Scientist: The target is the 2Fe-2S ferredoxin-type domain of a ferredoxin from Bacillus thermotolerans, and the site is a helical patch with its adjoining loops.

The target sequence is: AIIRLEQNGRSFSVRHVKGNLLTEGLSQGLPLQYKCRKGTCGVCTVKVTDGASRLSLPNQQEHKKLQGNIKSGFRLACQANME

The starting design, a 94-residue minibinder, is: SMAAREILRYTRGFPDIQRAIRMLRRAVLNGMDKGDAYLAMFNAVMRYVRDPRRRRRLRDGLRRALRVARRRPTPVNREFANMIEVALMYLERQ

The two are predicted to dock like this:
Amino acid sequence: AIIRLEQNGRSFSVRHVKGNLLTEGLSQGLPLQYKCRKGTCGVCTVKVTDGASRLSLPNQQEHKKLQGNIKSGFRLACQANME
Amino acid sequence: SMAAREILRYTRGFPDIQRAIRMLRRAVLNGMDKGDAYLAMFNAVMRYVRDPRRRRRLRDGLRRALRVARRRPTPVNREFANMIEVALMYLERQ
């Protein structure tokens, strides 16, 4: 199964494996941008365009940082887990 | 802002959800950080997501509050509509 992401105008496909979205995306060779990995800086923000149901629910850091953008499919890749 | 969060924690009898929403809105107008307001709403929802009766009552109250916020689309009301819509995603998934 594939999860589709957009970041900074670029589209990516991540193979669904159990694990953190950012960590697994990077290990699959995707050039995802990130900085803090703690859910506070927002650099790892991605829009999930397909496969969102395979991800963990947005957490506290994501609600605080992304606010209403959550409903448009935005996630912090460093905080989202593929389940 | 702390009082608004405490009121959302005490959403017994759900006839008070509109009051809790109004108090949270007032807190944001008075300087509460918007991210903290989104977090407060999320935490309130998660308190009730496992209890079907309370979840249904909260869902219905939030739907009513959403209609009210949409009638006058000021910037604050648009923000609360967004906040309520996010909360409803969780209540309607379960």
């Amino acid at each position: 199964a594939i999860i589709r992401l957009e970041q900074n105008g670029r589209s990516f496909s991540v193979r669904h494996v159990k694990g953190n979205l950012l960590t697994e995306g990077l290990s699959q060779g995707l050039p995802l941008q990130y900085k803090c990995r703690k859910g506070t800086c927002g650099v790892c923000t991605v829009k999930v365009t397909d496969g969102a149901s395979r991800l963990s629910l947005p957490n506290q850091q994501e609600h605080k940082k992304l606010q209403g953008n959550i409903k448009s499919g935005f996630r912090l890749a460093c905080q989202a887990n593929m389940e | 802002s702390m009082a608004a969060r405490e009121i959302l924690r005490y959403t017994r009898g759900f006839p008070d959800i509109q009051r809790a929403i109004r108090m949270l809105r007032r807190a944001v107008l008075n300087g509460m950080d918007k991210g903290d307001a989104y977090l407060a709403m999320f935490n309130a929802v998660m308190r009730y997501v496992r209890d079907p009766r309370r979840r249904r009552r909260l869902r219905d109250g939030l739907r009513r509050a959403l209609r009210v916020a949409r009638r006058r689309p000021t910037p604050v009301n648009r923000e609360f509509a967004n906040m309520i819509e996010v909360a409803l995603m969780y209540l309607e998934r379960q």

How do they meet?

Colleague: Every structure and outcome here is predicted, and none rests on a measurement. The binder mainly uses helices 3 and 5 to face the target between L57 and K71. Helix 3 lies against the target's Q60, H63, K64, Q67 and G68, while helix 5 reaches L57, P58, H63 and K71.

Scientist: Each step mutates the best binder so far, the reference. What does F42→Q do?

Colleague: It is predicted to weaken binding. F42, on helix 3, rests against the target's Q60 and H63, and flexible, polar glutamine probably replaces that flat surface poorly. The variant cannot be placed reliably, so its contacts are unknown.

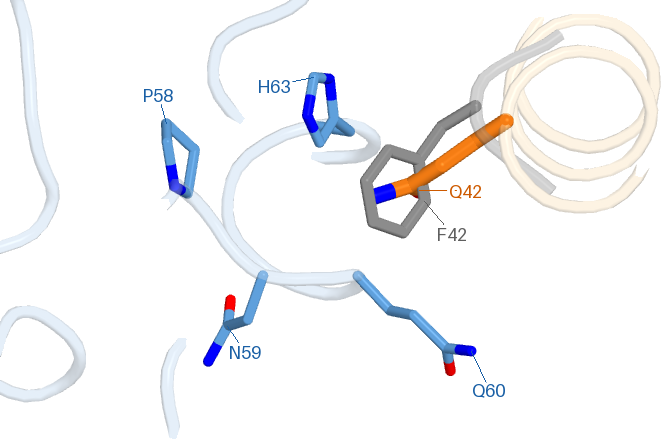
F42→Q is laid onto the reference pose, with the old side chain gray, the new one orange and target P58, N59, Q60 and H63 blue. In every panel, a dashed line is a polar contact in that particular model; only those that persist from model to model count as bonds in the text.

Scientist: What about L39→F with F42→I?

Colleague: That pair comes out behind in the prediction. Both original residues touch the target's Q60, and F42 also meets H63. Moving the ring along helix 3 may spoil the fit, but the new pose is uncertain and neither mutation is isolated.

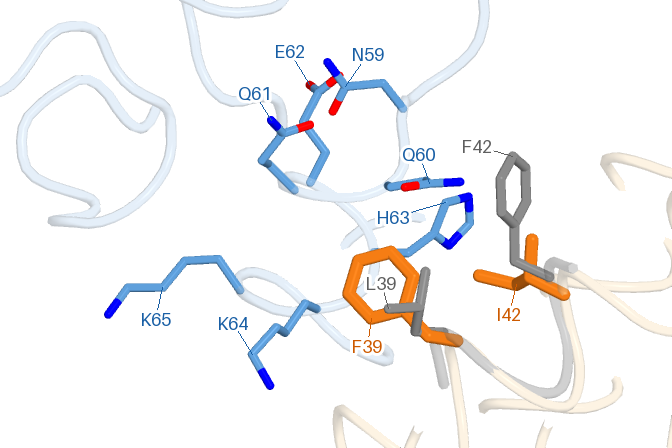
L39→F and F42→I are overlaid on the reference pose near target Q60, H63 and K64.

Scientist: And F42→D?

Colleague: Predicted binding is weaker, with no dependable pose. Aspartate is short and charged, so it probably cannot cover the target's Q60 and H63 as the ring does.

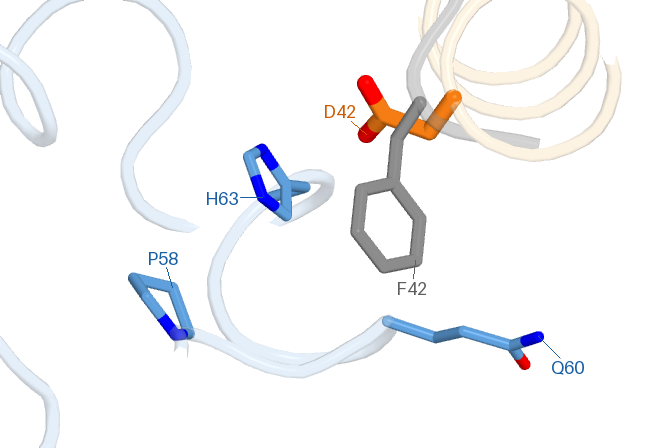
F42→D is overlaid on the reference pose beside target P58, Q60 and H63.

Scientist: How does R93→K fare, on helix 5?

Colleague: It is a poorer predicted binder. Arginine lies against the target's L57, while lysine's placement is unresolved. Both are positive, which suggests that arginine's reach or flat end matters beyond its charge.

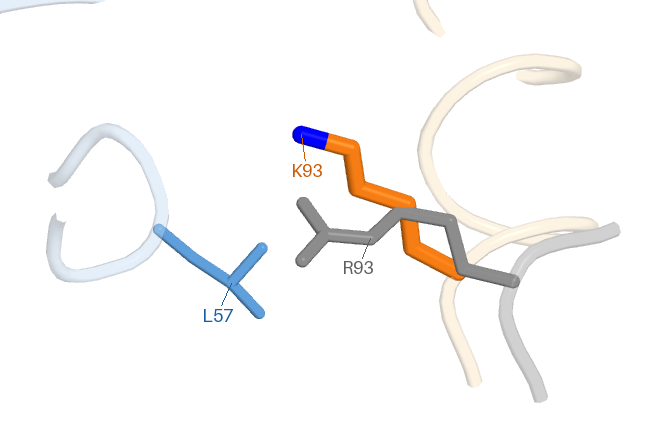
R93→K is shown beside target L57.

Scientist: Suppose Y38→V comes with M89→W.

Colleague: The modelled interaction gets weaker. Y38 covers the target's Q67 and G68, whereas M89 only grazes I70. Valine may be too short or tryptophan too bulky, but there is no trustworthy pose to distinguish these explanations.

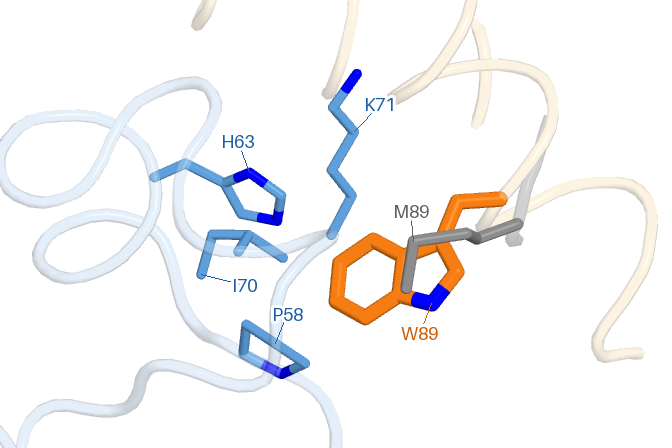
M89→W is overlaid on the reference pose near target H63, I70 and K71.

Scientist: What of R9→D together with V86→Q?

Colleague: They come out behind in the prediction, their docking uncertain. R9, on helix 1, has no lasting target contact. V86 sits just within reach of the target's H63, Q67, G68 and K71, where a longer polar group might fit badly, though the charge reversal could also contribute.

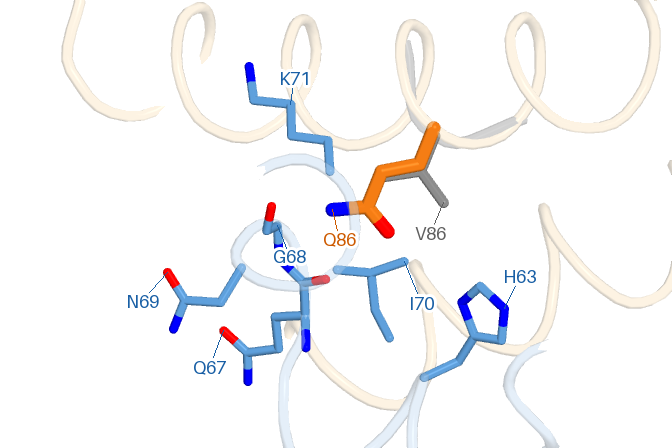
V86→Q is overlaid on the reference pose among target H63, Q67, G68 and K71.

Scientist: And Y38→M with V86→K?

Colleague: Predicted binding is weaker, and the starting design remains the reference. The new contacts are unclear, but methionine removes the ring from the target's Q67 and G68, and lysine puts a positive charge near its K71. Either could be costly.

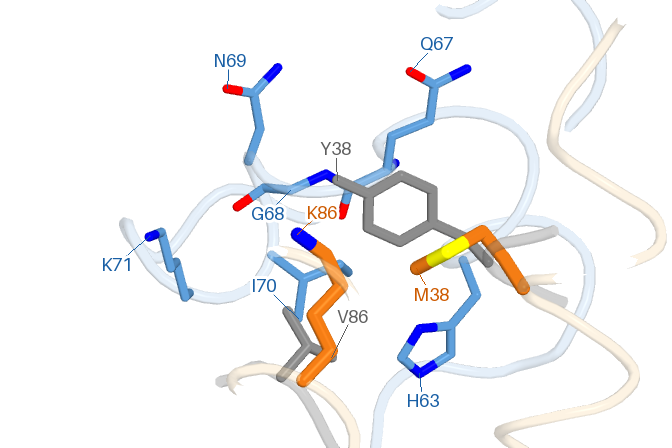
Y38→M and V86→K are overlaid on the reference pose near target Q67, G68 and K71.

Scientist: What happens with Y90→N?

Colleague: The modelled interaction gets much stronger, and this becomes the reference. The tyrosine, on helix 5, touches the target's L57, P58 and H63 and hydrogen-bonds to H63. Asparagine keeps only the hydrogen bond. Elsewhere, binder V86 now settles against target K71, while binder D33 loses its salt bridge to target K64. Perhaps the smaller side chain lets the helix seat better while still offering histidine a polar partner.

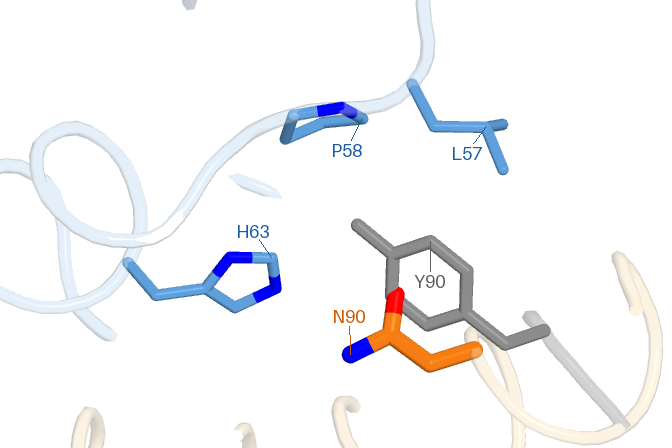
Y90→N is shown with target L57, P58 and H63.

Scientist: With N90 carried forward, what does V86→D do?

Colleague: It is predicted to weaken binding greatly, leaving the pose undetermined. Valine leans on the target's K71. An acid might seem a natural partner, but much of lysine's side chain is hydrocarbon, and this spot may need a nonpolar contact.

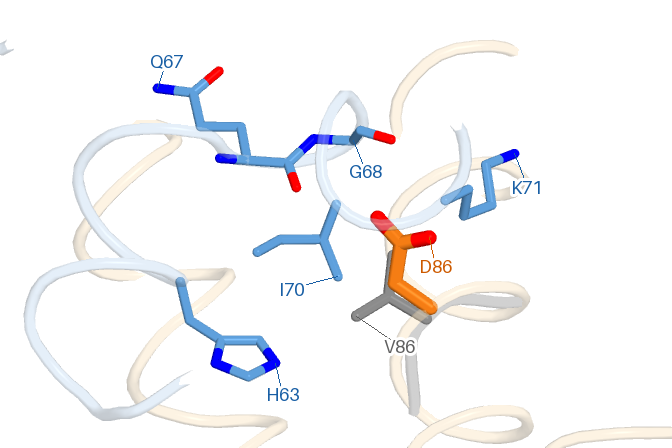
V86→D is overlaid on the reference pose near target H63, I70 and K71.

Scientist: How about F42→Y plus N82→D?

Colleague: This is a better predicted binder, and both mutations enter the reference. Tyrosine keeps the contacts that phenylalanine has by now, with the target's N59, Q60 and H63. On helix 5, aspartate still touches target K71 but replaces a hydrogen bond with a salt bridge. That charge pairing is a plausible benefit, though the step cannot assign credit to either mutation.

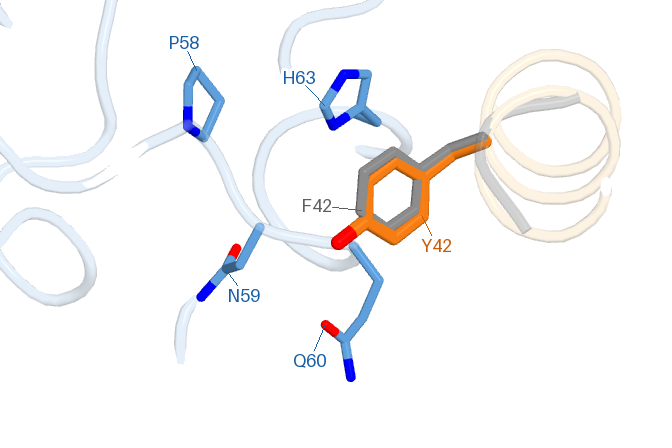
F42→Y is shown with target P58, N59, Q60 and H63.

Scientist: What does N43→D change?

Colleague: Predicted binding is about the same, so the reference keeps N43. It hydrogen-bonds to the target's Q60 in the starting design, but at this stage neither asparagine nor aspartate holds a persistent contact, which may explain the tolerance.

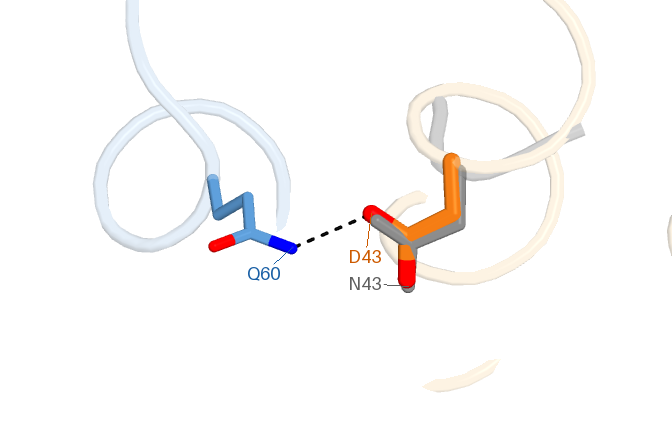
N43→D is shown near target Q60.

Scientist: And E85→Q combined with V86→Y?

Colleague: The combination falls far behind in the prediction, without a settled pose. Both original residues press on the target's K71, and E85 forms a salt bridge with it. Glutamine gives up that charge and tyrosine may crowd the lysine, but their effects cannot be separated.

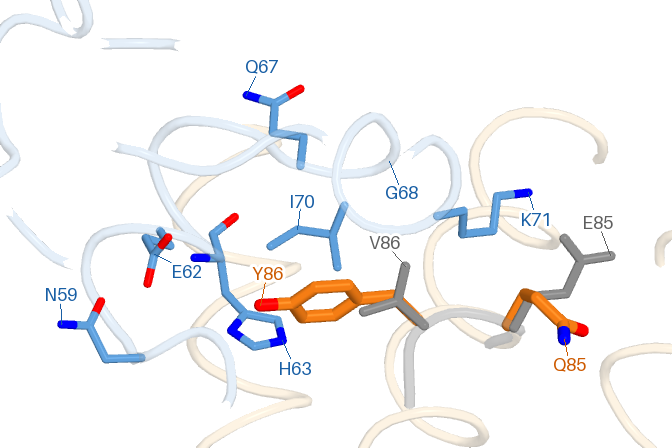
E85→Q and V86→Y are overlaid on the reference pose near target H63, I70 and K71.

Scientist: On helix 3, what about K34→Q with Y38→L?

Colleague: Predicted binding is much weaker. K34 now only brushes the target's Q67, while Y38 lies over Q67 and G68 and hydrogen-bonds to the G68 backbone. Leucine's side chain cannot make that bond, a possible cause, although the variant's geometry is unclear and K34→Q may matter too.

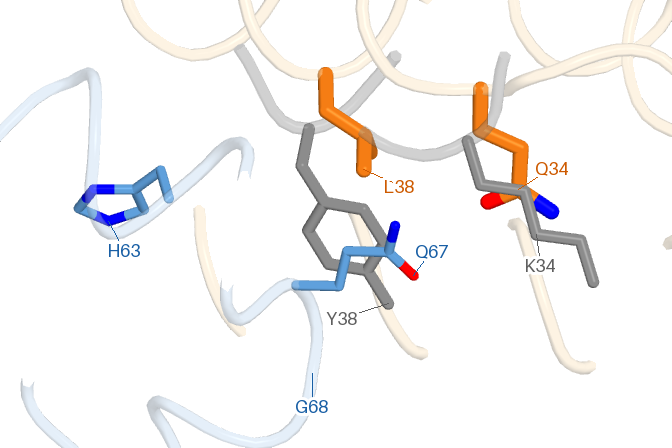
K34→Q and Y38→L are overlaid on the reference pose beside target H63, Q67 and G68.

Scientist: How does R93→F turn out?

Colleague: It is a far poorer predicted binder, with no reliable placement. Phenylalanine might seem suited to arginine's partner, the target's L57, but hydrophobicity apparently does not suffice. A long side chain with a water-friendly tip may suit this edge better.

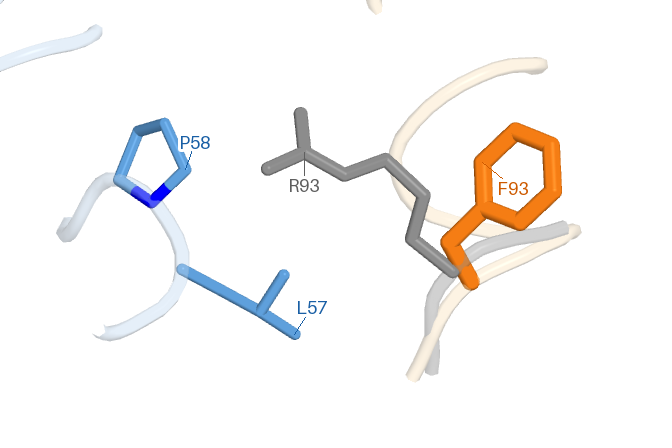
R93→F is overlaid on the reference pose beside target L57 and P58.

Scientist: And Y42→Q?

Colleague: The modelled interaction gets much weaker. Tyrosine spans the target's N59, Q60 and H63, and with glutamine the arrangement becomes uncertain. This echoes F42→Q and points to a need for an aromatic ring.

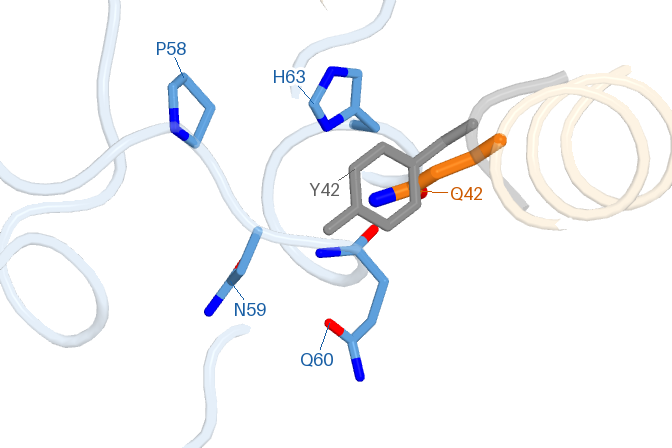
Y42→Q is overlaid on the reference pose beside target N59, Q60 and H63.

Scientist: What follows from G35→D with R93→M?

Colleague: Together they are predicted to weaken binding sharply, and their contacts are unresolved. G35 skims the target's K64 and Q67, perhaps leaving little room for a side chain. Methionine lacks the flat, charged end of the arginine that meets target L57. Either change could be responsible.

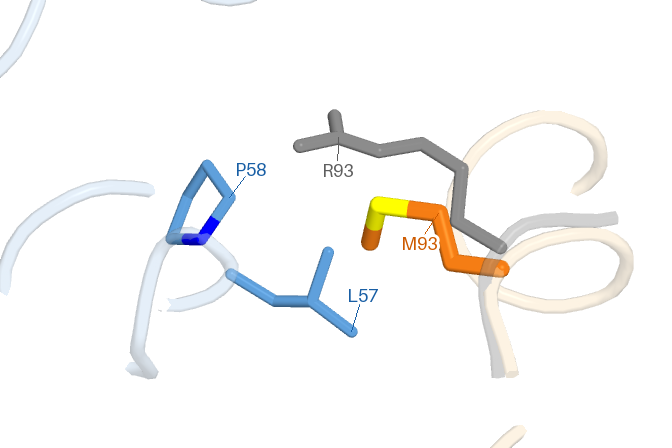
R93→M is overlaid on the reference pose near target L57 and P58.

Scientist: What does D82→E do?

Colleague: It comes out far behind in the prediction. Aspartate sits against the target's K71 in a salt bridge. Glutamate keeps the charge but is one carbon longer, so spacing may be critical, though no firm pose confirms that.

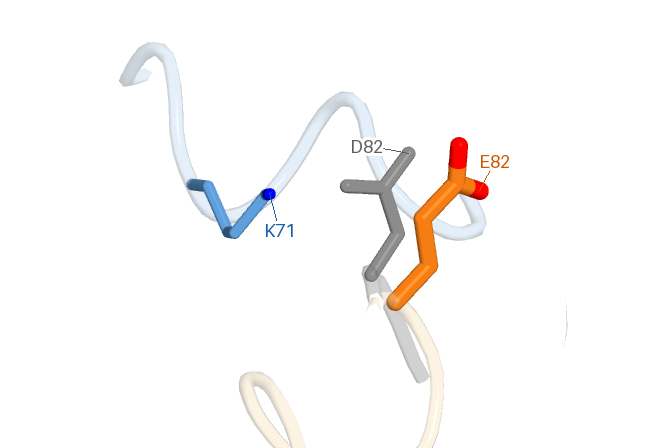
D82→E is overlaid on the reference pose beside target K71.

Scientist: And R57→E, on the binder's helix 4?

Colleague: Predicted binding is much stronger, making this the reference. Neither residue keeps a contact with the target, and binder N90 loses its hydrogen bond to target H63, so the contacts do not explain the gain. The charge reversal might favor approach to the site's lysines or ease repulsion within the arginine-rich binder, but that is conjecture.

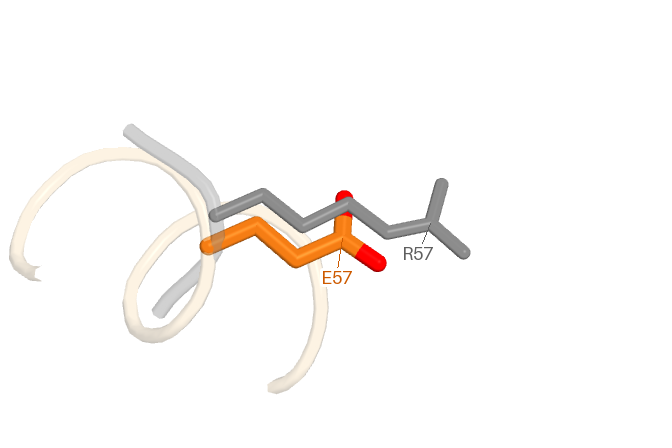
R57→E is shown on the binder, with no target residue close enough to draw.

Scientist: What about Y38→Q?

Colleague: That is a much poorer predicted binder, so tyrosine stays. It rests on the target's Q67 and G68, while glutamine's position is in doubt. Here position 38 changes alone, suggesting that hydrogen-bonding ability cannot replace the ring's breadth and reach.

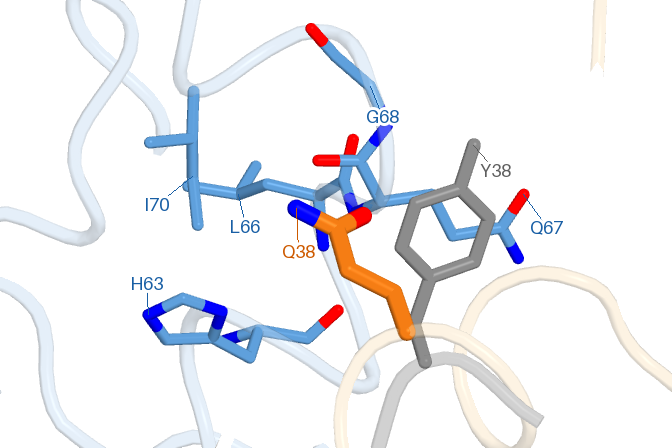
Y38→Q is overlaid on the reference pose near target H63, Q67 and G68.

Scientist: Which design is best overall?

Colleague: The one carrying F42→Y, R57→E, N82→D and Y90→N. It is a far better predicted binder than the start, with a confidently modelled interface.

Its sequence is: SMAAREILRYTRGFPDIQRAIRMLRRAVLNGMDKGDAYLAMYNAVMRYVRDPRRRRELRDGLRRALRVARRRPTPVNREFADMIEVALMNLERQ

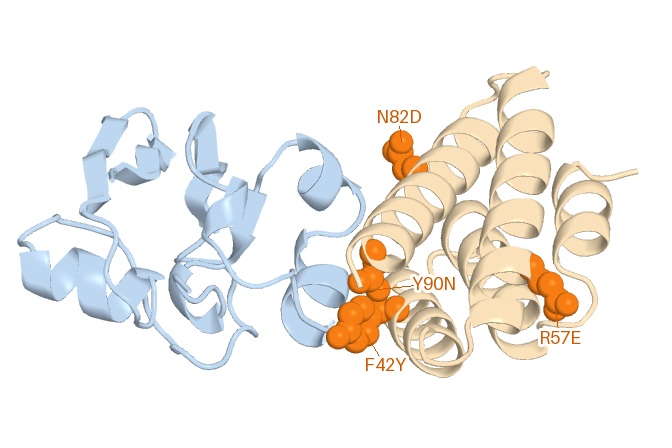
The final complex shows the target in pale blue and the binder in pale orange, with side chains that differ from the start as orange spheres.

Scientist: So what does this target want from a binder?

Colleague: The predictions favor two aromatic residues on helix 3: Y38 over the target's Q67 and G68, and tyrosine or phenylalanine at 42 over its N59, Q60 and H63. Alongside them, binder L39 touches target Q60 and K64, and binder D36 forms a salt bridge with K64, though neither is varied alone.

On helix 5, they favor surrounding the target's K71, with D82 and E85 pairing with its charge and V86 and M89 supplying nonpolar contact. They also prefer a compact asparagine at 90 against target H63 and arginine at 93 against target L57. Away from the interface, glutamate is favored over arginine at binder position 57, for reasons that remain unclear.

The predictions argue against removing either ring, lengthening the acid at 82, putting a charged or larger residue at 86, or replacing R93, although some of that evidence comes from paired mutations. Even swaps that preserve charge can weaken predicted binding here, so length and shape appear to matter along with charge.